# Fitting a nanobody to the helical face of ParE

The plasmid stabilization system protein ParE, from Cytophagales, poses a mixed chemical problem. Its helices expose oily side chains right beside charged ones, so a binder must cover the hydrophobic surface while offering hydrogen bonds to any polar groups it cuts off from water.

Target sequence: MVSRIIEWSPRARNEFDKIVAYLINKWGKSSAIKFINRVEEVLAHISKSPNIYPQSGQRKHVRRCVVAKQVSLYFKVDELKIELVTFFDTRLNPSKKKL

Starting nanobody: EVQLVESGGGLVQAGGSLRLFCAASGFSISDYMMAWLRQAPGKRREWVAYITKYGTTKYADSVRDRFTISRDNAKNTVSLQMNSLKPEDTAIYFCAARRTPIPDDLDNEDLYDHWGQGTQVTVSS

Modelled complex:
Amino acid sequence: MVSRIIEWSPRARNEFDKIVAYLINKWGKSSAIKFINRVEEVLAHISKSPNIYPQSGQRKHVRRCVVAKQVSLYFKVDELKIELVTFFDTRLNPSKKKL
Amino acid sequence: EVQLVESGGGLVQAGGSLRLFCAASGFSISDYMMAWLRQAPGKRREWVAYITKYGTTKYADSVRDRFTISRDNAKNTVSLQMNSLKPEDTAIYFCAARRTPIPDDLDNEDLYDHWGQGTQVTVSS
Repeated sequence: MVSRIIEWSPRARNEFDKIVAYLINKWGKSSAIKFINRVEEVLAHISKSPNIYPQSGQRKHVRRCVVAKQVSLYFKVDELKIELVTFFDTRLNPSKKKL
Repeated sequence: EVQLVESGGGLVQAGGSLRLFCAASGFSISDYMMAWLRQAPGKRREWVAYITKYGTTKYADSVRDRFTISRDNAKNTVSLQMNSLKPEDTAIYFCAARRTPIPDDLDNEDLYDHWGQGTQVTVSS
């Protein structure tokens, strides 16, 4: 089975950049690099087996993957591609628990 | 033969834009993190941007919000869109490839598996 390509939305890129900046400022460059490598591992799994991740009850056709302790990735599955919708970090959004 | 070839460099006025391209042959970039590094006159080579196998991007602080790295695995190419160019951006720009994972020291030339020959970008005042 051919892996689907990963397509980043502008929102996903912006939210990812915020999380990386937060990690650099709070915990240093090494922690940010570990997070980036963890995201890469998760994207590999999503590209191969996207349908094992649960659908979000708040948005139709959006699936959720927990990437790290306080970070979730939301994505949509299409026939040929996977669209990354956003990352959500509870530390950057303390009044919210999820999207 | 494994090869990376940069193109698109040249002379541009400050505030202008250029788009660099890097074409790979002899291997597929689909399995690689791709990066741009640059070397200004009299300075060490330094990392500018990378794009991972699955499209995660990161930029040096000096170019953030001005430069955009992209990859096209079907065409086996990587590009660097450079906007709002400054004289400080004058350098030879190199394309490089590395297998994952992302290293801690992005400036370390020994950690990249393949290198291009470089393309000159000159930004005049």

Residues are numbered sequentially along each chain, not by an antibody scheme. All structures and binding effects here are computed rather than measured.

The starting nanobody meets ParE mainly through its CDR2 loop, with further contacts from CDR3. Each round makes one or more replacements in the running best, initially this starting design.

## Round 1: Tyr50→Phe/Tyr54→Leu/Gly55→Gln

The predicted consequence of Tyr50→Phe/Tyr54→Leu/Gly55→Gln is a large loss in binding. In the starting CDR2, Tyr54 nestles against ParE's Ile6, Glu40, Leu43 and Ala44, Tyr50 grazes ParE's Ile36, and the Gly55 backbone hydrogen-bonds to ParE's Arg13. Leucine may fill the tyrosine's site poorly, but the variant has no reliable pose and the replacements cannot be separated.

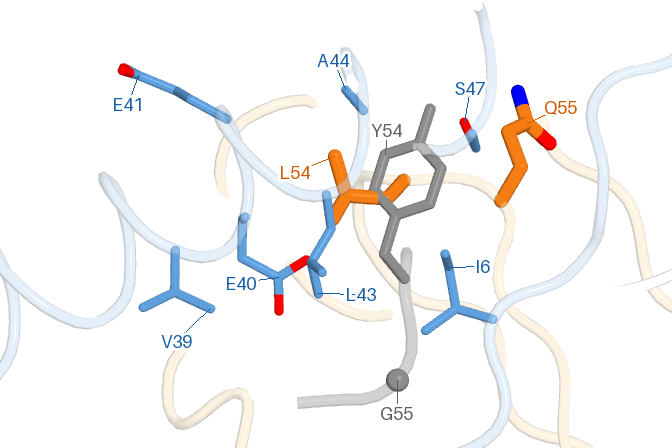
Tyr54→Leu and Gly55→Gln near ParE's Ile6, Glu40, Leu43 and Ala44, with old side chains gray, new ones orange and target residues blue. Throughout, dashed lines are the polar contacts of just the one model drawn; the text goes by what most predictions agree on, which may be fewer bonds.

## Round 2: Thr52→Ser/Tyr54→Gly/Ile102→Leu

For Thr52→Ser/Tyr54→Gly/Ile102→Leu, modelled affinity declines steeply from the running best. The binder loses its Tyr54 ring and alters both Thr52, which hydrogen-bonds to ParE's Glu40, and Ile102, which rests on ParE's Ile36 and Asn37. No convincing complex emerges, and any of these changes could contribute.

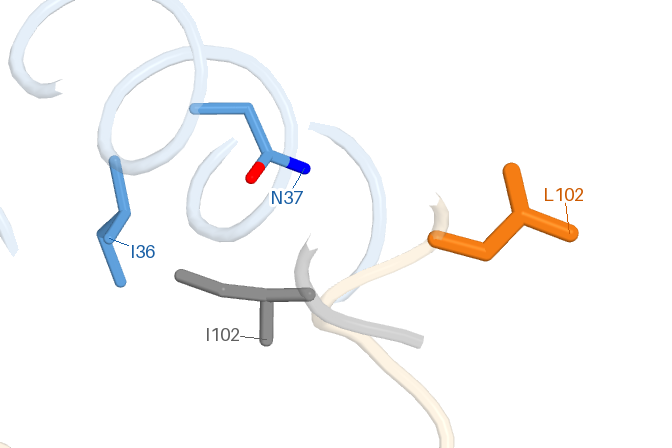
Ile102→Leu, overlaid on the earlier pose beside ParE's Ile36 and Asn37.

## Round 3: Lys53→Gly

The binder is changed by Lys53→Gly, and predicted binding is severely impaired. This CDR2 lysine bonds to ParE's Glu40 through its backbone, which glycine also has, so the contacts do not explain the result. The variant's placement is uncertain; perhaps glycine makes the loop too flexible.

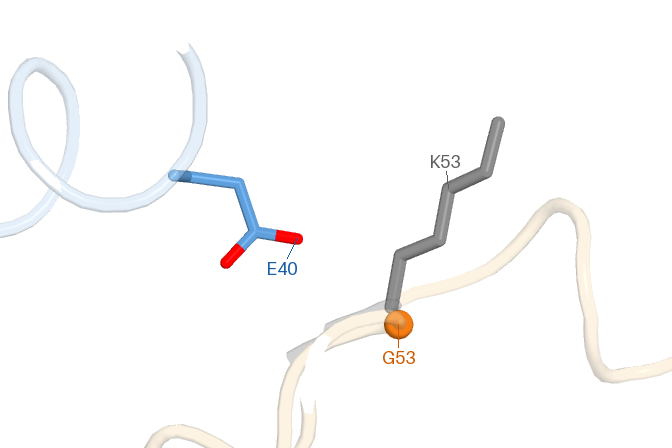
Lys53→Gly, superimposed on the earlier pose next to ParE's Glu40.

## Round 4: Gly55→Phe/Ile102→Val/Asp104→Trp

The Gly55→Phe/Ile102→Val/Asp104→Trp variant shows a loss in computed affinity. Bulky rings replace the binder's Gly55, beside ParE's Arg13, and its Asp104, which leans on ParE's Ile33, while valine shortens a CDR3 contact residue. Crowding is plausible, but there is no dependable pose to confirm it.

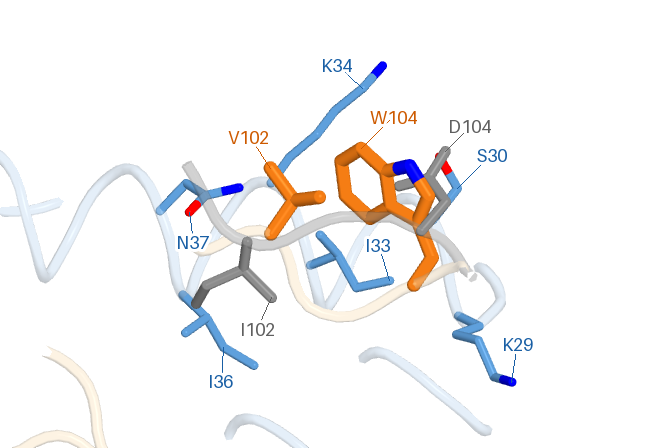
Asp104→Trp and Ile102→Val, laid over the earlier pose near ParE's Ile33, Ile36 and Asn37.

## Round 5: Tyr54→Gln

With Tyr54→Gln, affinity is expected to decrease sharply. Besides burying its ring, the binder's tyrosine makes backbone hydrogen bonds to ParE's Trp8 and Glu40. Glutamine could keep those bonds, yet the variant finds no clear seat, suggesting that the ring itself matters on this largely nonpolar patch.

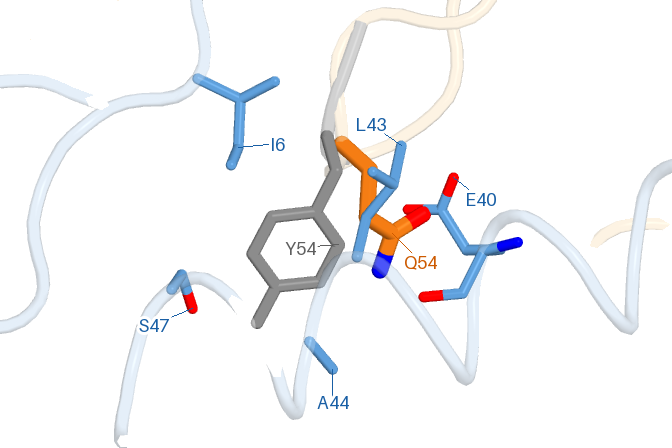
Tyr54→Gln in the earlier pose, among ParE's Ile6, Glu40, Leu43 and Ala44.

## Round 6: Thr56→Gly/Ile102→Leu/Pro103→Thr

The Thr56→Gly/Ile102→Leu/Pro103→Thr variant's predicted affinity falls far below the running best. Beforehand, the binder's Thr56 touches ParE's Trp8 and Phe16, while its Ile102 and Pro103 lie along ParE's Ile33, Ile36 and Asn37. Losing proline might loosen CDR3, but the new pose is unresolved and no single replacement can be blamed.

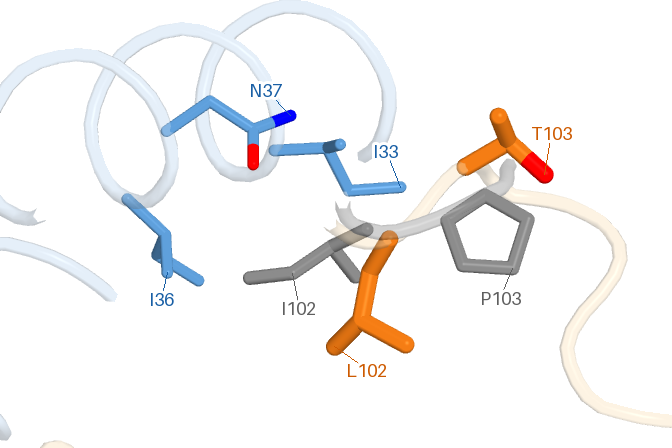
Ile102→Leu and Pro103→Thr, overlaid on the earlier pose by ParE's Ile33, Ile36 and Asn37.

## Round 7: Met34→Arg/Lys58→Tyr/Ile102→Pro

The computed consequence of Met34→Arg/Lys58→Tyr/Ile102→Pro is a large gain in binding, and this becomes the running best. Where the binder's Lys58 reaches only ParE's Val20, tyrosine also covers ParE's Ile33 and Ile36. Neither Arg34 in CDR1 nor Pro102 in CDR3 holds a lasting contact.

Nearby, the binder's Thr56 trades ParE's Trp8 for Ile36 and a hydrogen bond to Glu40, and its Tyr54 slips off ParE's Ile6. An aromatic ring on a hydrophobic patch is an appealing explanation for the gain, although all three replacements arrive together.

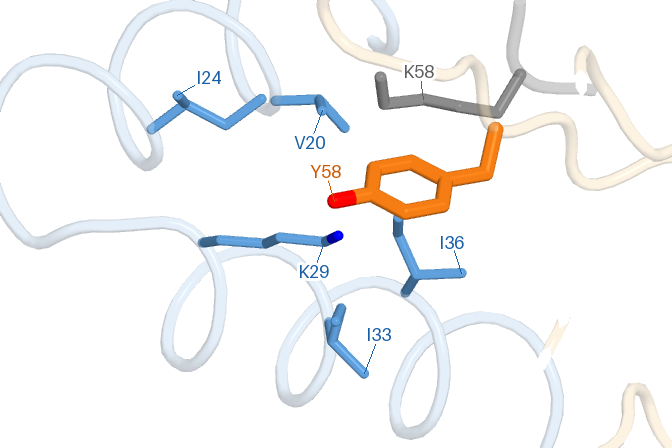
Lys58→Tyr with ParE's Val20, Ile24, Ile33 and Ile36.

## Round 8: Thr57→Trp

For Thr57→Trp, modelled affinity declines from the running best. The CDR2 threonine only skims the target, whereas tryptophan presses against ParE's Trp8, Arg13, Phe16 and Asp17 and hydrogen-bonds to the last. Despite further new contacts nearby, the binder's Gly55 loses its bond to ParE's Arg13 and its Thr56 leaves ParE's Ile36. The ring may gain surface by displacing the loop.

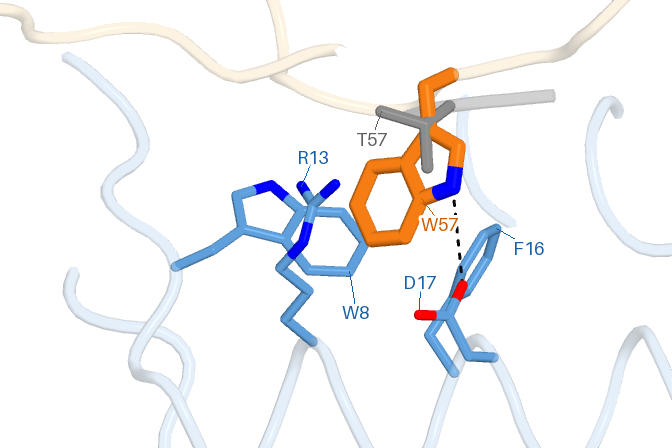
Thr57→Trp beside ParE's Trp8, Arg13, Phe16 and Asp17.

## Round 9: Pro102→Ile

The binder is changed by Pro102→Ile, with essentially no net effect on predicted binding. The restored isoleucine again touches ParE's Asn37 and bonds to it through the backbone, while CDR2 contacts shift. Proline stays in the running best, but the gain in round 7 probably comes from the other replacements.

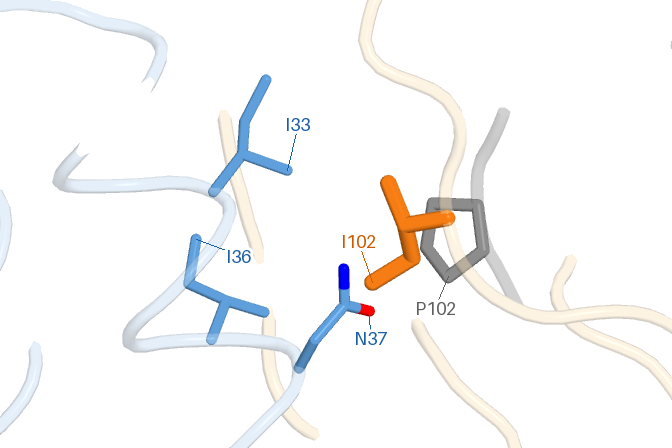
Pro102→Ile near ParE's Ile33, Ile36 and Asn37, with the old binder laid onto the new pose.

## Round 10: Tyr54→Pro

The Tyr54→Pro variant shows a large loss in computed affinity and has no trustworthy pose. Proline removes the ring lying against ParE's Glu40, Leu43 and Ala44. It also lacks a backbone NH and restricts the loop's shape, which may compound the damage.

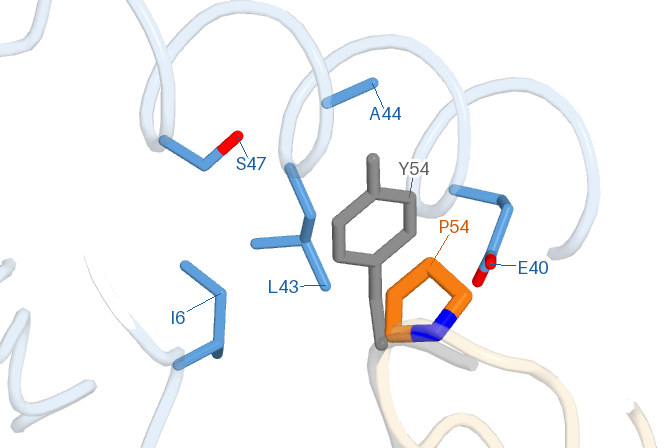
Tyr54→Pro, superimposed on the earlier pose by ParE's Glu40, Leu43 and Ala44.

## Round 11: Thr57→Arg

With Thr57→Arg, affinity is expected to decrease. In place of threonine's light touch, the binder's arginine lies against ParE's Arg13, bringing two positive charges together. Repulsion is a likely cost, and the binder's Thr56 also loses contact with ParE's Ile36.

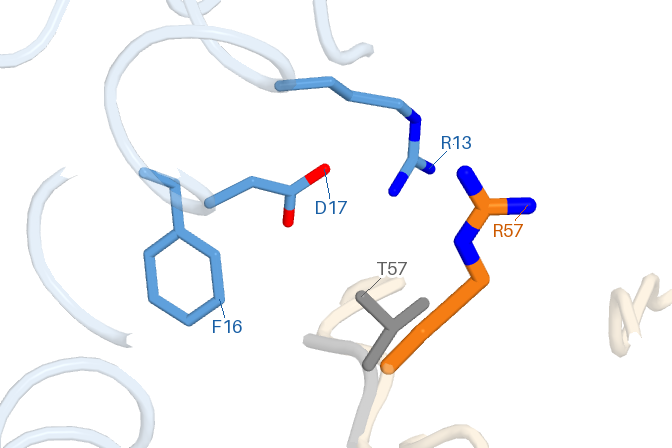
Thr57→Arg with ParE's Arg13, Phe16 and Asp17.

## Round 12: Thr56→Gly

The Thr56→Gly variant's predicted affinity increases, making it the running best. The binder gives up threonine's packing against ParE's Phe16 and Ile36 and its hydrogen bond to Glu40, leaving only glancing contacts at this position.

In exchange, the binder's Lys53 backbone bonds to ParE's Glu40, its Tyr54 regains ParE's Ile6, and its Thr57 bonds to ParE's Asp17. Removing the side chain seems to let CDR2 settle more snugly. The same replacement appears in round 6, a reminder that a combined result says little about each part.

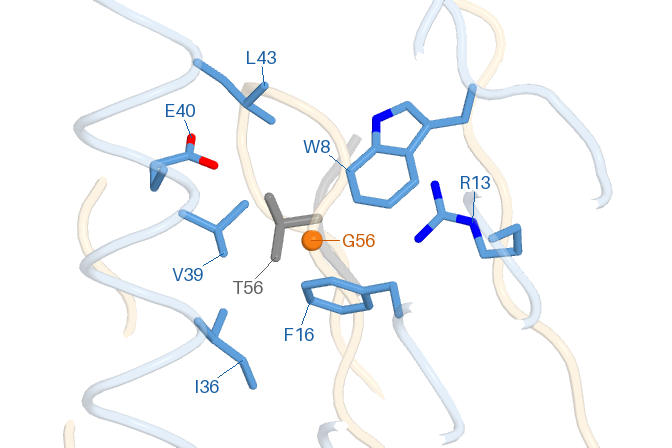
Thr56→Gly amid ParE's Trp8, Phe16, Ile36 and Glu40.

## Round 13: Thr52→Ser

The modelled consequence of Thr52→Ser is a large loss in binding. Serine still touches and hydrogen-bonds to ParE's Glu40, but the binder's Lys53 and Tyr54 lose their backbone bonds to that glutamate, and its Thr57 loses a bond to ParE's Arg13. Threonine's methyl group may brace the loop for this whole network.

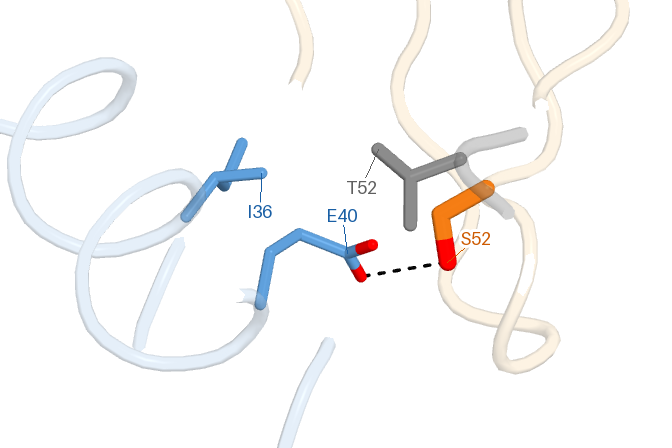
Thr52→Ser next to ParE's Ile36 and Glu40.

## Round 14: Thr52→His

For Thr52→His, predicted affinity drops far below the running best. Histidine touches ParE's Glu40 without making threonine's hydrogen bond, and the binder's Tyr54 parts from ParE's Ile6. Together with the serine result, this suggests that the position needs both a hydroxyl and a compact, branched shape.

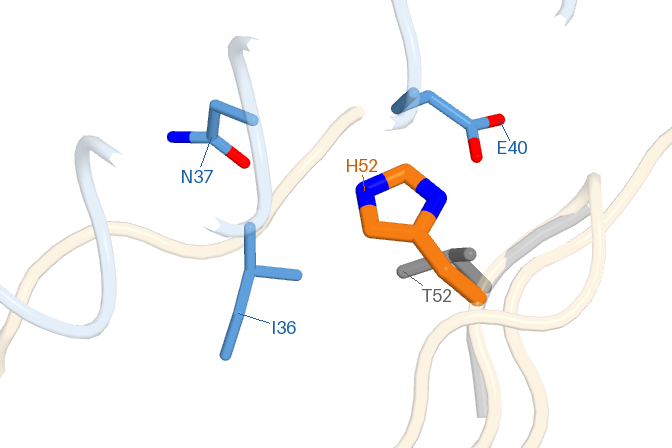
Thr52→His near ParE's Ile36, Asn37 and Glu40.

## Round 15: Gly55→Asn

The binder is changed by Gly55→Asn, and computed binding suffers badly. Asparagine keeps the backbone bond to ParE's Arg13 and adds a bond to the backbone of ParE's Ile6. However, the binder's Lys53 and Thr57 lose their bonds to ParE's Glu40 and Asp17, respectively, and its Tyr58 leaves ParE's Ile33. Accommodating a side chain here probably distorts the loop.

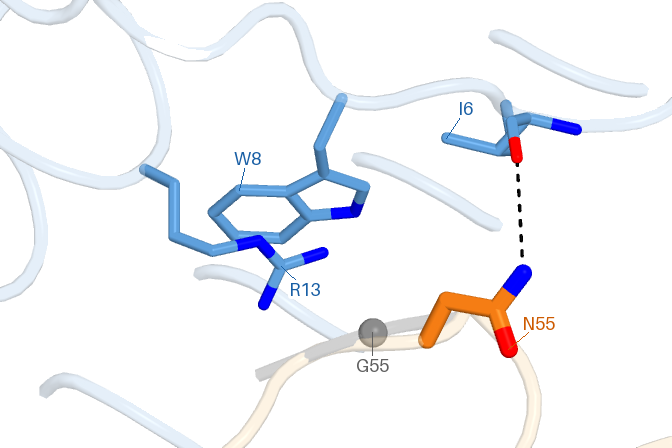
Gly55→Asn beside ParE's Ile6, Trp8 and Arg13.

## Round 16: Tyr54→Val

The Tyr54→Val variant shows a steep loss in modelled affinity, with no well-defined complex. Valine is hydrophobic but presumably too short to span ParE's Ile6, Glu40, Leu43 and Ala44 as tyrosine does.

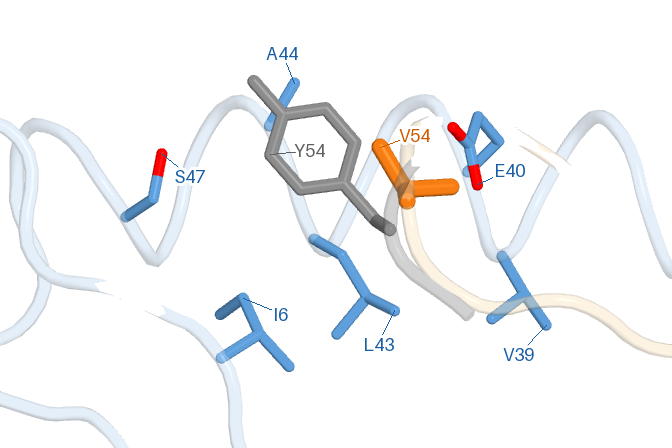
Tyr54→Val, overlaid on the earlier pose among ParE's Ile6, Glu40, Leu43 and Ala44.

## Round 17: Tyr50→Gly/Tyr54→Thr/Thr100→Tyr

With Tyr50→Gly/Tyr54→Thr/Thr100→Tyr, affinity is expected to fall sharply. The binder sheds the Tyr50 ring, which now rests on ParE's Ile36, along with the Tyr54 ring; its Thr100 has no stable contact to lose. The pose is uncertain, but the outcome matches every other variant lacking Tyr54.

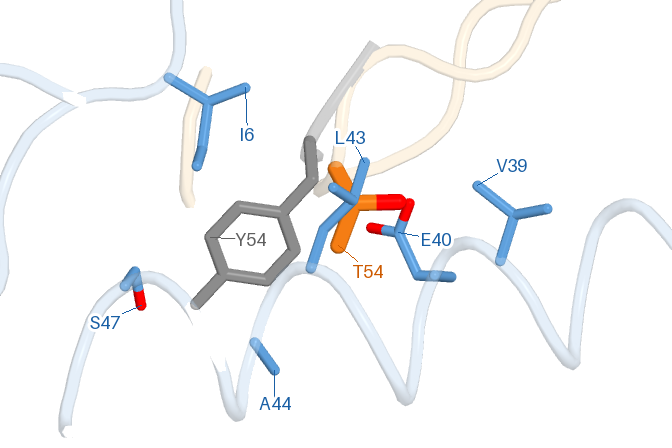
Tyr54→Thr, laid over the earlier pose near ParE's Ile6, Glu40, Leu43 and Ala44.

## What ParE wants from a binder

The overall best is the round 12 design, carrying Met34→Arg/Thr56→Gly/Lys58→Tyr/Ile102→Pro. It is predicted to bind far better than the start, with moderate confidence in the modelled interface.

Final nanobody: EVQLVESGGGLVQAGGSLRLFCAASGFSISDYMRAWLRQAPGKRREWVAYITKYGGTYYADSVRDRFTISRDNAKNTVSLQMNSLKPEDTAIYFCAARRTPPPDDLDNEDLYDHWGQGTQVTVSS

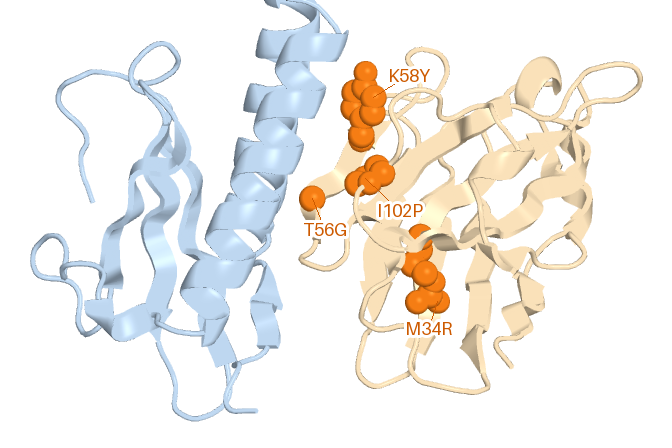
The final complex, with ParE pale blue, the nanobody pale orange and side chains that differ from the start as orange spheres.

The predictions favor an interface carried by CDR2, with aromatic rings on the hydrophobic patches. The binder's Tyr54 covers ParE's Ile6, Leu43 and Ala44, while its Tyr58 spans ParE's Val20, Ile24, Ile33 and Ile36. The binder's Tyr50 joins that second patch, though neither it nor Tyr58 is tested alone.

Around ParE's charged Glu40, Arg13 and Asp17, the predictions favor small side chains and backbone hydrogen bonds: threonine at binder positions 52 and 57, and glycine at 55 and 56. CDR3 position 102 accepts proline or isoleucine about equally.

They disfavor removing the binder's Tyr54 ring, placing glycine at 53, enlarging 55, or putting bulk or positive charge at 57 beside ParE's Arg13. On this surface, a new contact appears to be worth little if it costs the loop its existing hydrogen bonds.